The starting design is a nanobody (VHH) modelled against a largely helical face of a globin from Myida. None of the binders here has been made or tested, so all structures and binding effects are predictions.

Target: MPADSRPEVEAPCASTGLLASQKVVIATSWAVMMENPTENGVEMFVRLFKNYPDVQGHFAKLSTLSVEELKRSPVLIAHAQKALAAINHLVDSLDEPGELVASIQNLAQDHQHRGVTSDDFKIVLSTLQSHLAHVLKDRYDDVTATAWKQCCDVIWSVVDADMNKNS

Starting binder: EVQLVESGGGLVQPGGSLRLSCAASGFTFSSYDFAWFRQAPGKEREFVAESGKNGGKYYGASVVGRFTMSRDDSKNTVYLQMNSLRAEDTAVYYCAADDDDDLWWWPEYWGQGTLVTVSS

A model of the two together, with the target as the first chain:
């Protein structure tokens, strides 16, 4: 008694592996984060540094700050705003694979010059997913979680490839 | 000495456009990241846009799709093209520059700002 399946199965994007339906789910769930981008960005980084103090060490001006000092830091606030702007651009570029890849490569190069590794990116992307789950609560269903995992895996693979292309 | 001088602010109606300029002197232009920040009365300074020395461009959530940052190395000048302006874009706009990893999260050099007022 299954309801009729949709007559066609979506083909994954050749560049990203994301289904069109997954891109929509990413965009709609991300829009919730962007209702309060500064607050969400700061909370995401506080979660990151609490769970991964070594990552906090990449931020020289932040490396010794307590949680309360971090929440008030103009440095963290500015970085959080920039980070969410960068992620927002990646989300907006999901249907433009050339722009998406170029943007990820620019992010990778900027961070590599500052000693950030692809493993550090993986940690940040995992924290983003955890924070999305926190913000969205019941709305972060299996479909949404799967879409974000696929998206973050693609982002990481581009970062990793870019950071390791010297040979 | 390093100097950043903003210009191009003014009064504009909602839906209008303005182009801000930031003339930079006292340093090697290509060695710096440049950013625009803004501050509305009673609010914290807010990130608007950044043009990194490695080619990255980033825009704040409230301005993405409406503002475009560019640079002209021959004139040592960065620009902020602001389109589809809204009342909430009213603020003093600051040009900022940062020369490397030592201050990469908070710009070391700041201009004096230029006022943009969006009012019907």
């Amino acid at each position: 008694m299954p309801a009729d399946s949709r007559p066609e199965v979506e083909a994954p994007c050749a560049s990203t592996g994301l289904l069109a339906s997954q891109k929509v789910v990413i965009a709609t769930s991300w829009a919730v984060m962007m209702e309060n981008p500064t607050e969400n960005g700061v909370e995401m980084f506080v979660r990151l540094f609490k769970n991964y103090p070594d990552v906090q060490g990449h931020f020289a001006k932040l490396s010794t700050l307590s949680v309360e000092e971090l929440k008030r830091s103009p440095v963290l606030i500015a970085h959080a705003q920039k980070a969410l702007a960068a992620i927002n651009h990646l989300v907006d570029s999901l249907d433009e694979p050339g722009e998406l890849v170029a943007s990820i490569q620019n992010l990778a190069q900027d961070h590599q010059h500052r000693g950030v590794t692809s493993d550090d990116f993986k940690i940040v992307l995992s924290t983003l997913q955890s924070h999305l789950a926190h913000v969205l609560k019941d709305r972060y269903d299996d479909v949404t979680a799967t879409a974000w995992k696929q998206c973050c895996d693609v982002i990481w693979s581009v970062v990793d490839a870019d950071m390791n292309k010297n040979s | 000495e390093v100097q950043l001088v903003e210009s191009g602010g003014g009064l504009v109606q909602p839906g209008g456009s303005l182009r801000l300029s930031c003339a930079a002197s006292g340093f090697t232009f290509s060695s710096y990241d440049f950013a625009w920040f803004r501050q509305a009365p009673g609010k914290e300074r807010e990130f608007v846009a950044e043009s990194g020395k490695n080619g990255g461009k980033y825009y704040g959530a409230s301005v993405v799709g409406r503002f475009t940052m560019s640079r002209d190395d021959s004139k040592n000048t960065v620009y902020l093209q602001m389109n589809s302006l809204r009342a909430e874009d009213t603020a003093v706009y600051y040009c900022a520059a940062d020369d490397d990893d030592d201050l990469w999260w908070w710009p070391e050099y700041w201009g004096q700002g230029t006022l943009v007022t969006v009012s019907s």

Numbering runs sequentially along each chain, not by an antibody scheme. The binder's framework residues F37, F47 and A61 rest on target A78, Q81/K82 and P37, respectively. In CDR1, D33 forms a salt bridge with target R114. In CDR2, E50 pairs with target K82, and Y58 lies on A86 and L107. CDR3 sets D101 against target R114 and spreads W104, W105 and W106 over F59, P74, V75, A78, H111 and R114. Each step builds on the current lead, the best design so far.

Would G55F, at a CDR2 glycine that grazes target N106, mature affinity? No, predicted affinity erodes. No reliable pose emerges, so contacts cannot explain why; the loop may need glycine's flexibility.

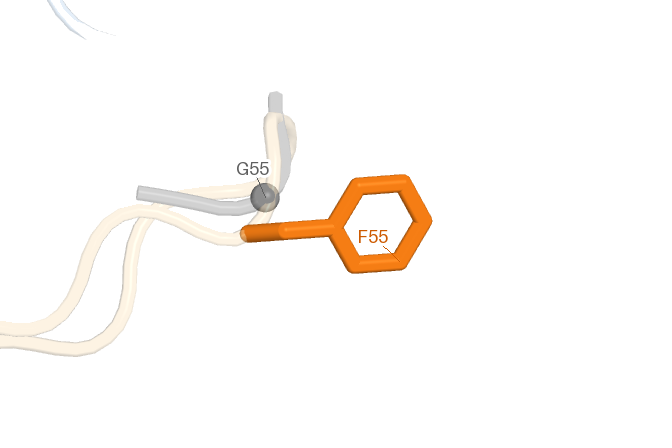
G55F, with the old residue gray and the new orange; target residues, blue in other close-ups, are too distant to draw. In every panel, a dashed line is a polar contact in that particular model; the text follows the consensus of the predictions, so the two can differ.

Should N54D, where the CDR2 asparagine skims target N106, Q109, D110 and H113, go forward? No, it is predicted to undermine binding. The pose is uncertain, but a new negative charge might be repelled by target D110.

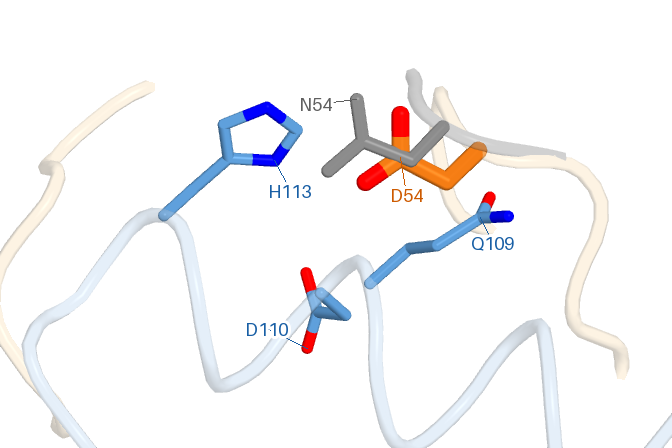
N54D beside target Q109, D110 and H113.

Does G56N, at another CDR2 glycine just reaching target N106, leave binding better or worse? Better, by prediction, and it becomes the current lead. N56 packs against target N106 and hydrogen-bonds to it, probably the source of the gain. Binder E50 and Y58 also add packing on target K82 and A85, respectively.

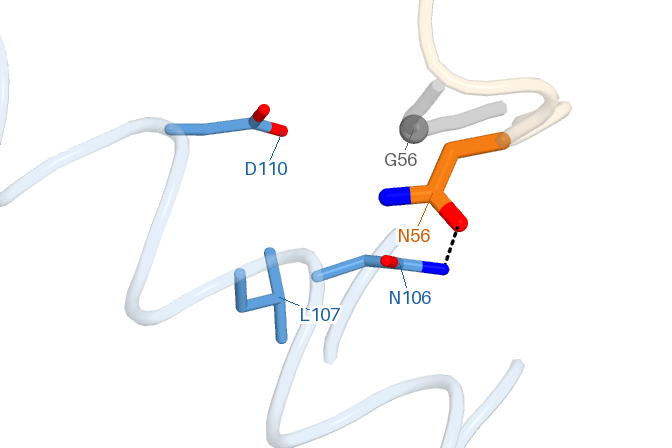
G56N beside target N106, L107 and D110.

How does predicted affinity change with Y58H/D100L, given that Y58 covers target A85, A86 and L107 and CDR3's D100 brushes R114? It falls, with no dependable pose. Histidine may cover the nonpolar patch less well, but either substitution could be responsible.

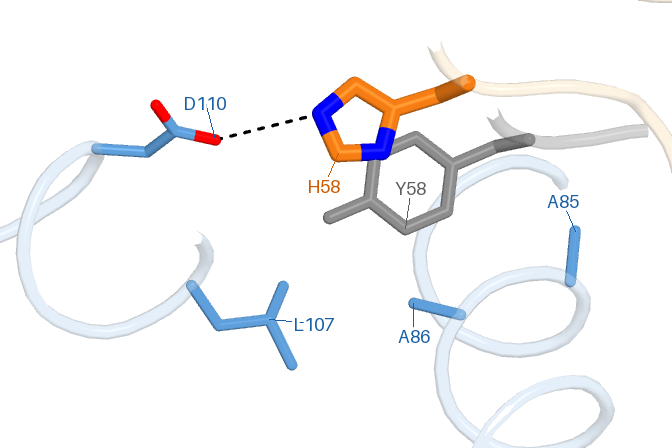
Y58H beside target A85, A86, L107 and D110.

Is W105V, replacing a tryptophan that now only grazes target V75 and R114, a better binder than the current lead? No, they are predicted to be on par, and the lead stays. V105 leans on target K61, while binder E50 loses packing on K82. The large ring seems dispensable in this pose.

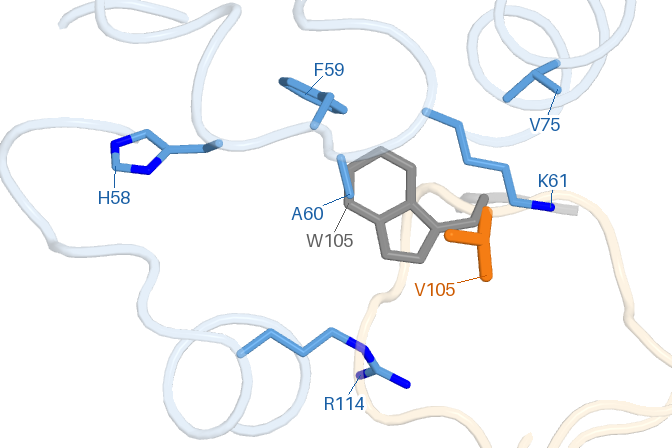
W105V among target F59, K61, V75 and R114.

Would N56D/Y59F mature affinity, when N56 hydrogen-bonds to target N106 and Y59 lightly touches A85? No, predicted affinity erodes, and the binder cannot be placed with confidence. An acid at 56 may suit that spot less than an amide, though this is not tested alone.

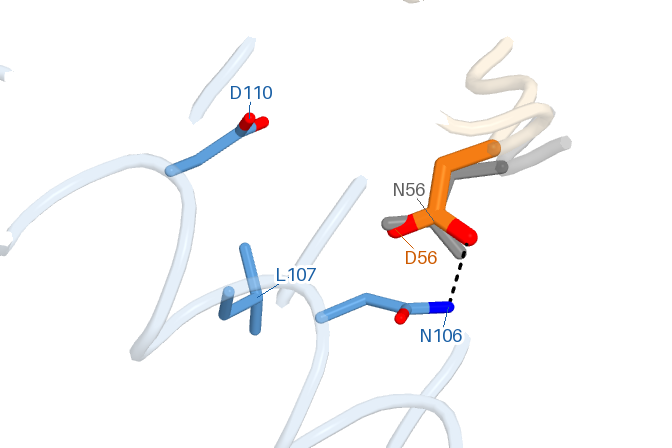
N56D beside target N106, L107 and D110.

Should D100E/L103F go forward, where D100 brushes target R114 and CDR3's L103 has no lasting contact? It is optional, as predicted binding seems unaffected, and it is not kept. E100 still only brushes R114. F103 settles against target F59 and R114, but binder Y58 loses L107, perhaps offsetting the gain.

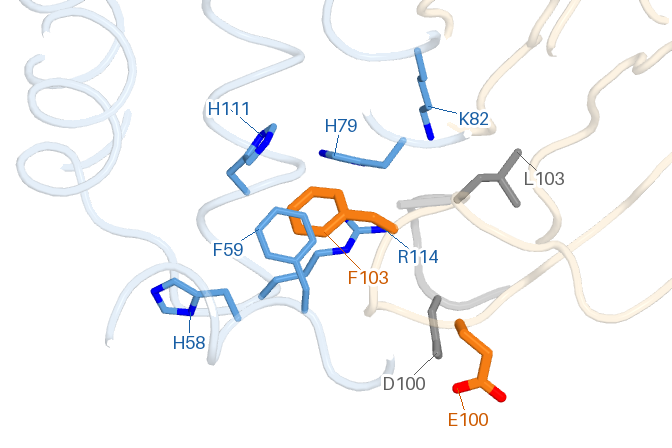
D100E/L103F among target F59, H79, H111 and R114.

Does Y59S, removing a CDR2 ring that skims target A85, leave binding better or worse? Neither: modelled binding looks about equal, and the lead is unchanged. Serine skims A85 too, suggesting that the ring adds little.

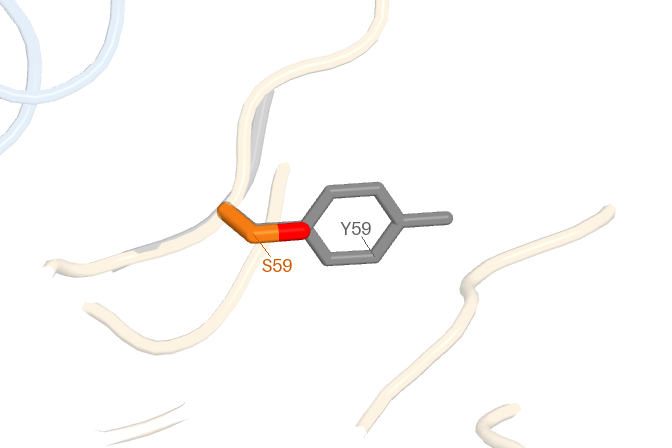
Y59S, with no target residue near enough to draw.

What happens to predicted affinity with D100E alone, at the aspartate bordering target R114? It holds steady, and D100 stays. The longer acid makes only glancing contact with target H113 and R114, so extra reach apparently buys little.

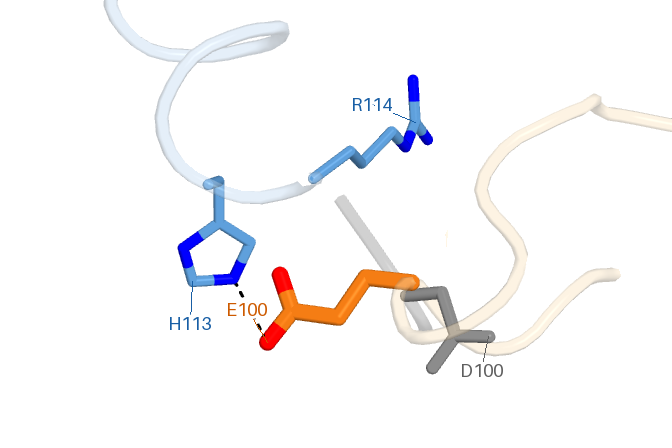
D100E beside target H113 and R114.

Is D101S/L103D a better binder than the current lead, in which D101 grazes target H113 and L103 has no stable partner? Yes, it is predicted to be, and both substitutions carry forward. S101 brushes target R114, and D103 rests against K61. An acid near that lysine is plausibly favorable, but the two effects cannot be separated.

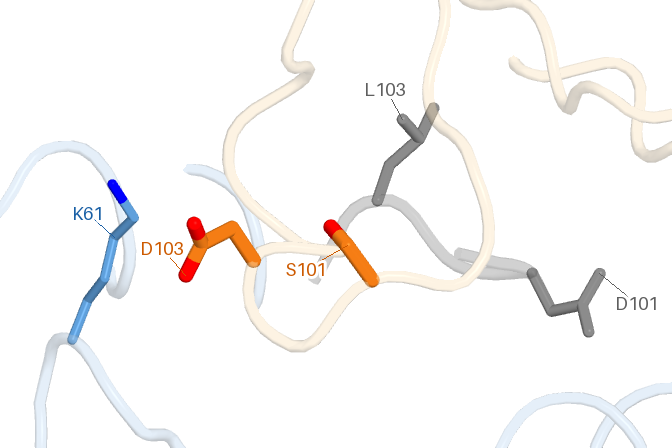
D101S/L103D with target K61, the old binder laid onto the new pose.

Would Y58P mature affinity, with the tyrosine now lying across target A85, A86 and H89? No, predicted affinity erodes sharply. Proline keeps only A85, and although binder N56 gains target L107, binder D33 ends up near the like-charged target D110. Lost aromatic coverage and a constrained backbone are likely causes.

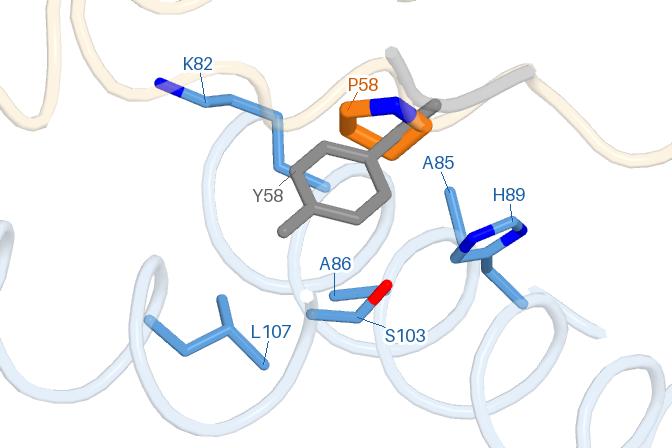
Y58P among target A85, A86, H89 and L107.

Should D103G/W105H go forward, where D103 rests on target K61 and W105 now lies on F59 and H79? No, it is predicted to undermine binding severely. G103 merely grazes target R114, and H105 skims K61, V75 and K82. Binder W104 picks up F59, apparently too little to replace the packing lost at both positions.

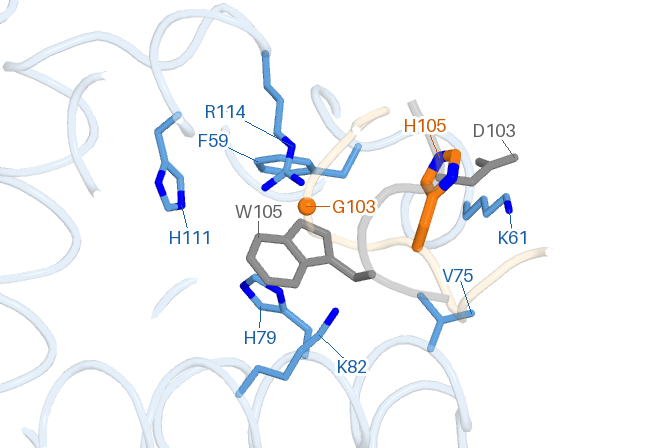
D103G/W105H among target F59, K61, H79 and R114.

Does E50P/D99K leave binding better or worse, when E50 forms a salt bridge with target K82 and CDR3's D99 has a backbone hydrogen bond to R114? Far worse, by prediction. Neither new residue holds a contact, and binder N56 loses its packing on N106. The broken bridge, proline in a strand and a positive charge near R114 could each contribute.

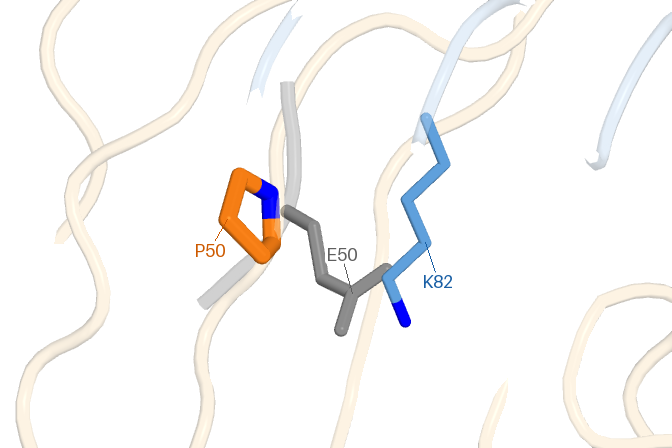
E50P beside target K82.

How does predicted affinity respond to W105N, which replaces the ring lying on target F59 and H79? It falls. N105 meets target K61, while binder W104 gains H58, F59 and a hydrogen bond to the R114 backbone. These additions seemingly fail to make up for the nonpolar surface lost at 105.

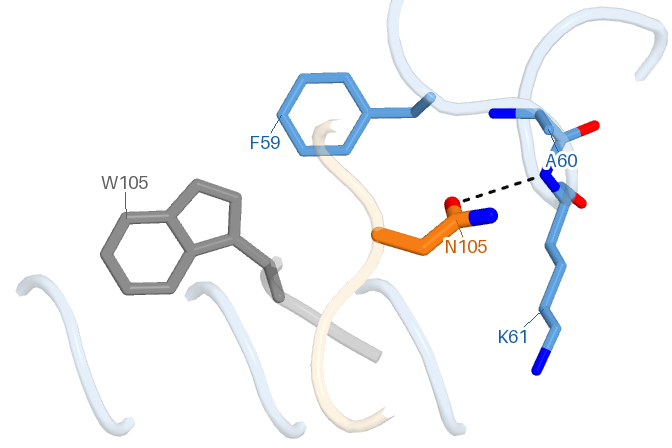
W105N with target F59, A60 and K61, the old binder laid onto the new pose.

Is W105Y, replacing that same ring on target F59 and H79, a better binder than the current lead? Yes, it is predicted to bind better, and it is kept. Y105 lies against target K61, and binder W104 gains F59. Asparagine produces those contacts too, so they do not explain the gain; tyrosine may simply balance size and nonpolar surface better.

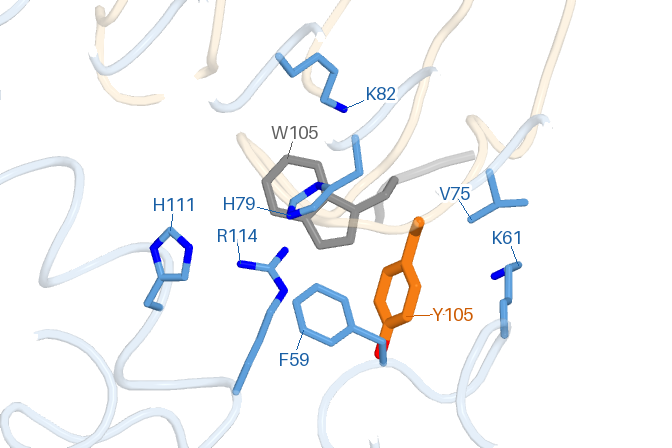
W105Y among target F59, K61, V75 and H79.

Would N56Q/Y58W mature affinity, where N56 hydrogen-bonds to target N106 and Y58 covers A85, A86 and H89? Yes, predicted affinity improves, and both substitutions are kept. Q56 packs against and hydrogen-bonds to both target S103 and N106, while W58 holds the tyrosine's patch and adds L107. Each seems to extend similar chemistry farther, though neither can be credited alone.

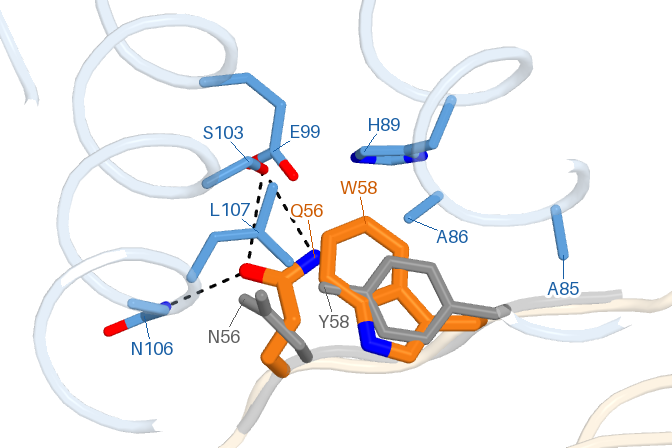
N56Q/Y58W among target A85, A86, H89, S103, N106 and L107.

Should W58E/W104G go forward, with W58 on target A85, A86, H89 and L107, and W104 on H79, H111 and R114? No, it is expected to undermine binding badly, and no trustworthy pose remains. Removing two large rings probably strips away much of the buried surface, though their shares are unknown.

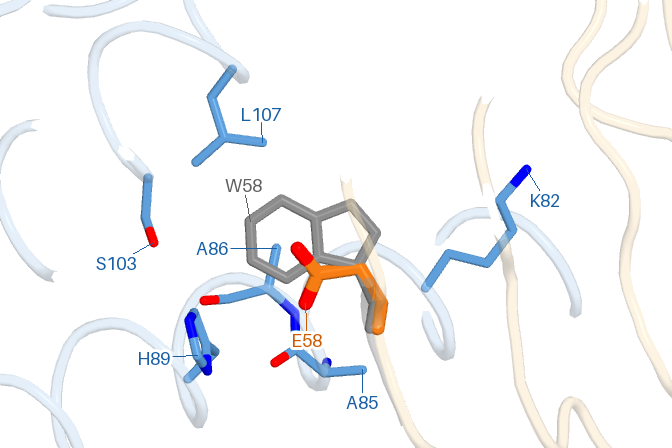
W58E among target A85, A86, H89 and L107.

The best design overall carries G56Q/Y58W/D101S/L103D/W105Y. It is predicted to bind far better than the start, with a confidently modelled interface.

Final binder: EVQLVESGGGLVQPGGSLRLSCAASGFTFSSYDFAWFRQAPGKEREFVAESGKNGQKWYGASVVGRFTMSRDDSKNTVYLQMNSLRAEDTAVYYCAADDDSDDWYWPEYWGQGTLVTVSS

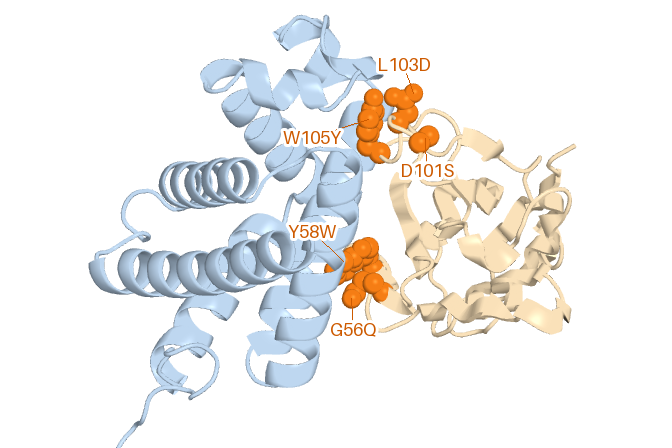
The whole final complex, with the target pale blue, the binder pale orange and the side chains that differ from the start as orange spheres.

Against this target, the predictions favor aromatic packing flanked by matched polar groups. Binder position 58 wants a large ring over target A85, A86, H89 and L107. In CDR3, W104 covers target H79, H111 and R114, and W106 covers P74, V75 and A78. Between them, tyrosine is the best residue tried at 105; in the final model it contacts target F59, K61, V75 and H79 and hydrogen-bonds to the backbone of A60 and K61. Framework F37, F47 and A61 also supply contacts, though, like W106, they are never varied.

Around this core, the predictions favor neutral amides at binder 54, facing target D110, and at 56, facing S103 and N106. Acids at binder 50, 100 and 103 pair with target K82, R114 and K61, respectively, while position 59 tolerates serine. They disfavor phenylalanine at 55, an acid at 54, proline at 58 and asparagine at 105. Paired substitutions also caution, less directly, against an acid at 56, against removing the acids at 50 and 103, and against stripping the rings from 58 and 104.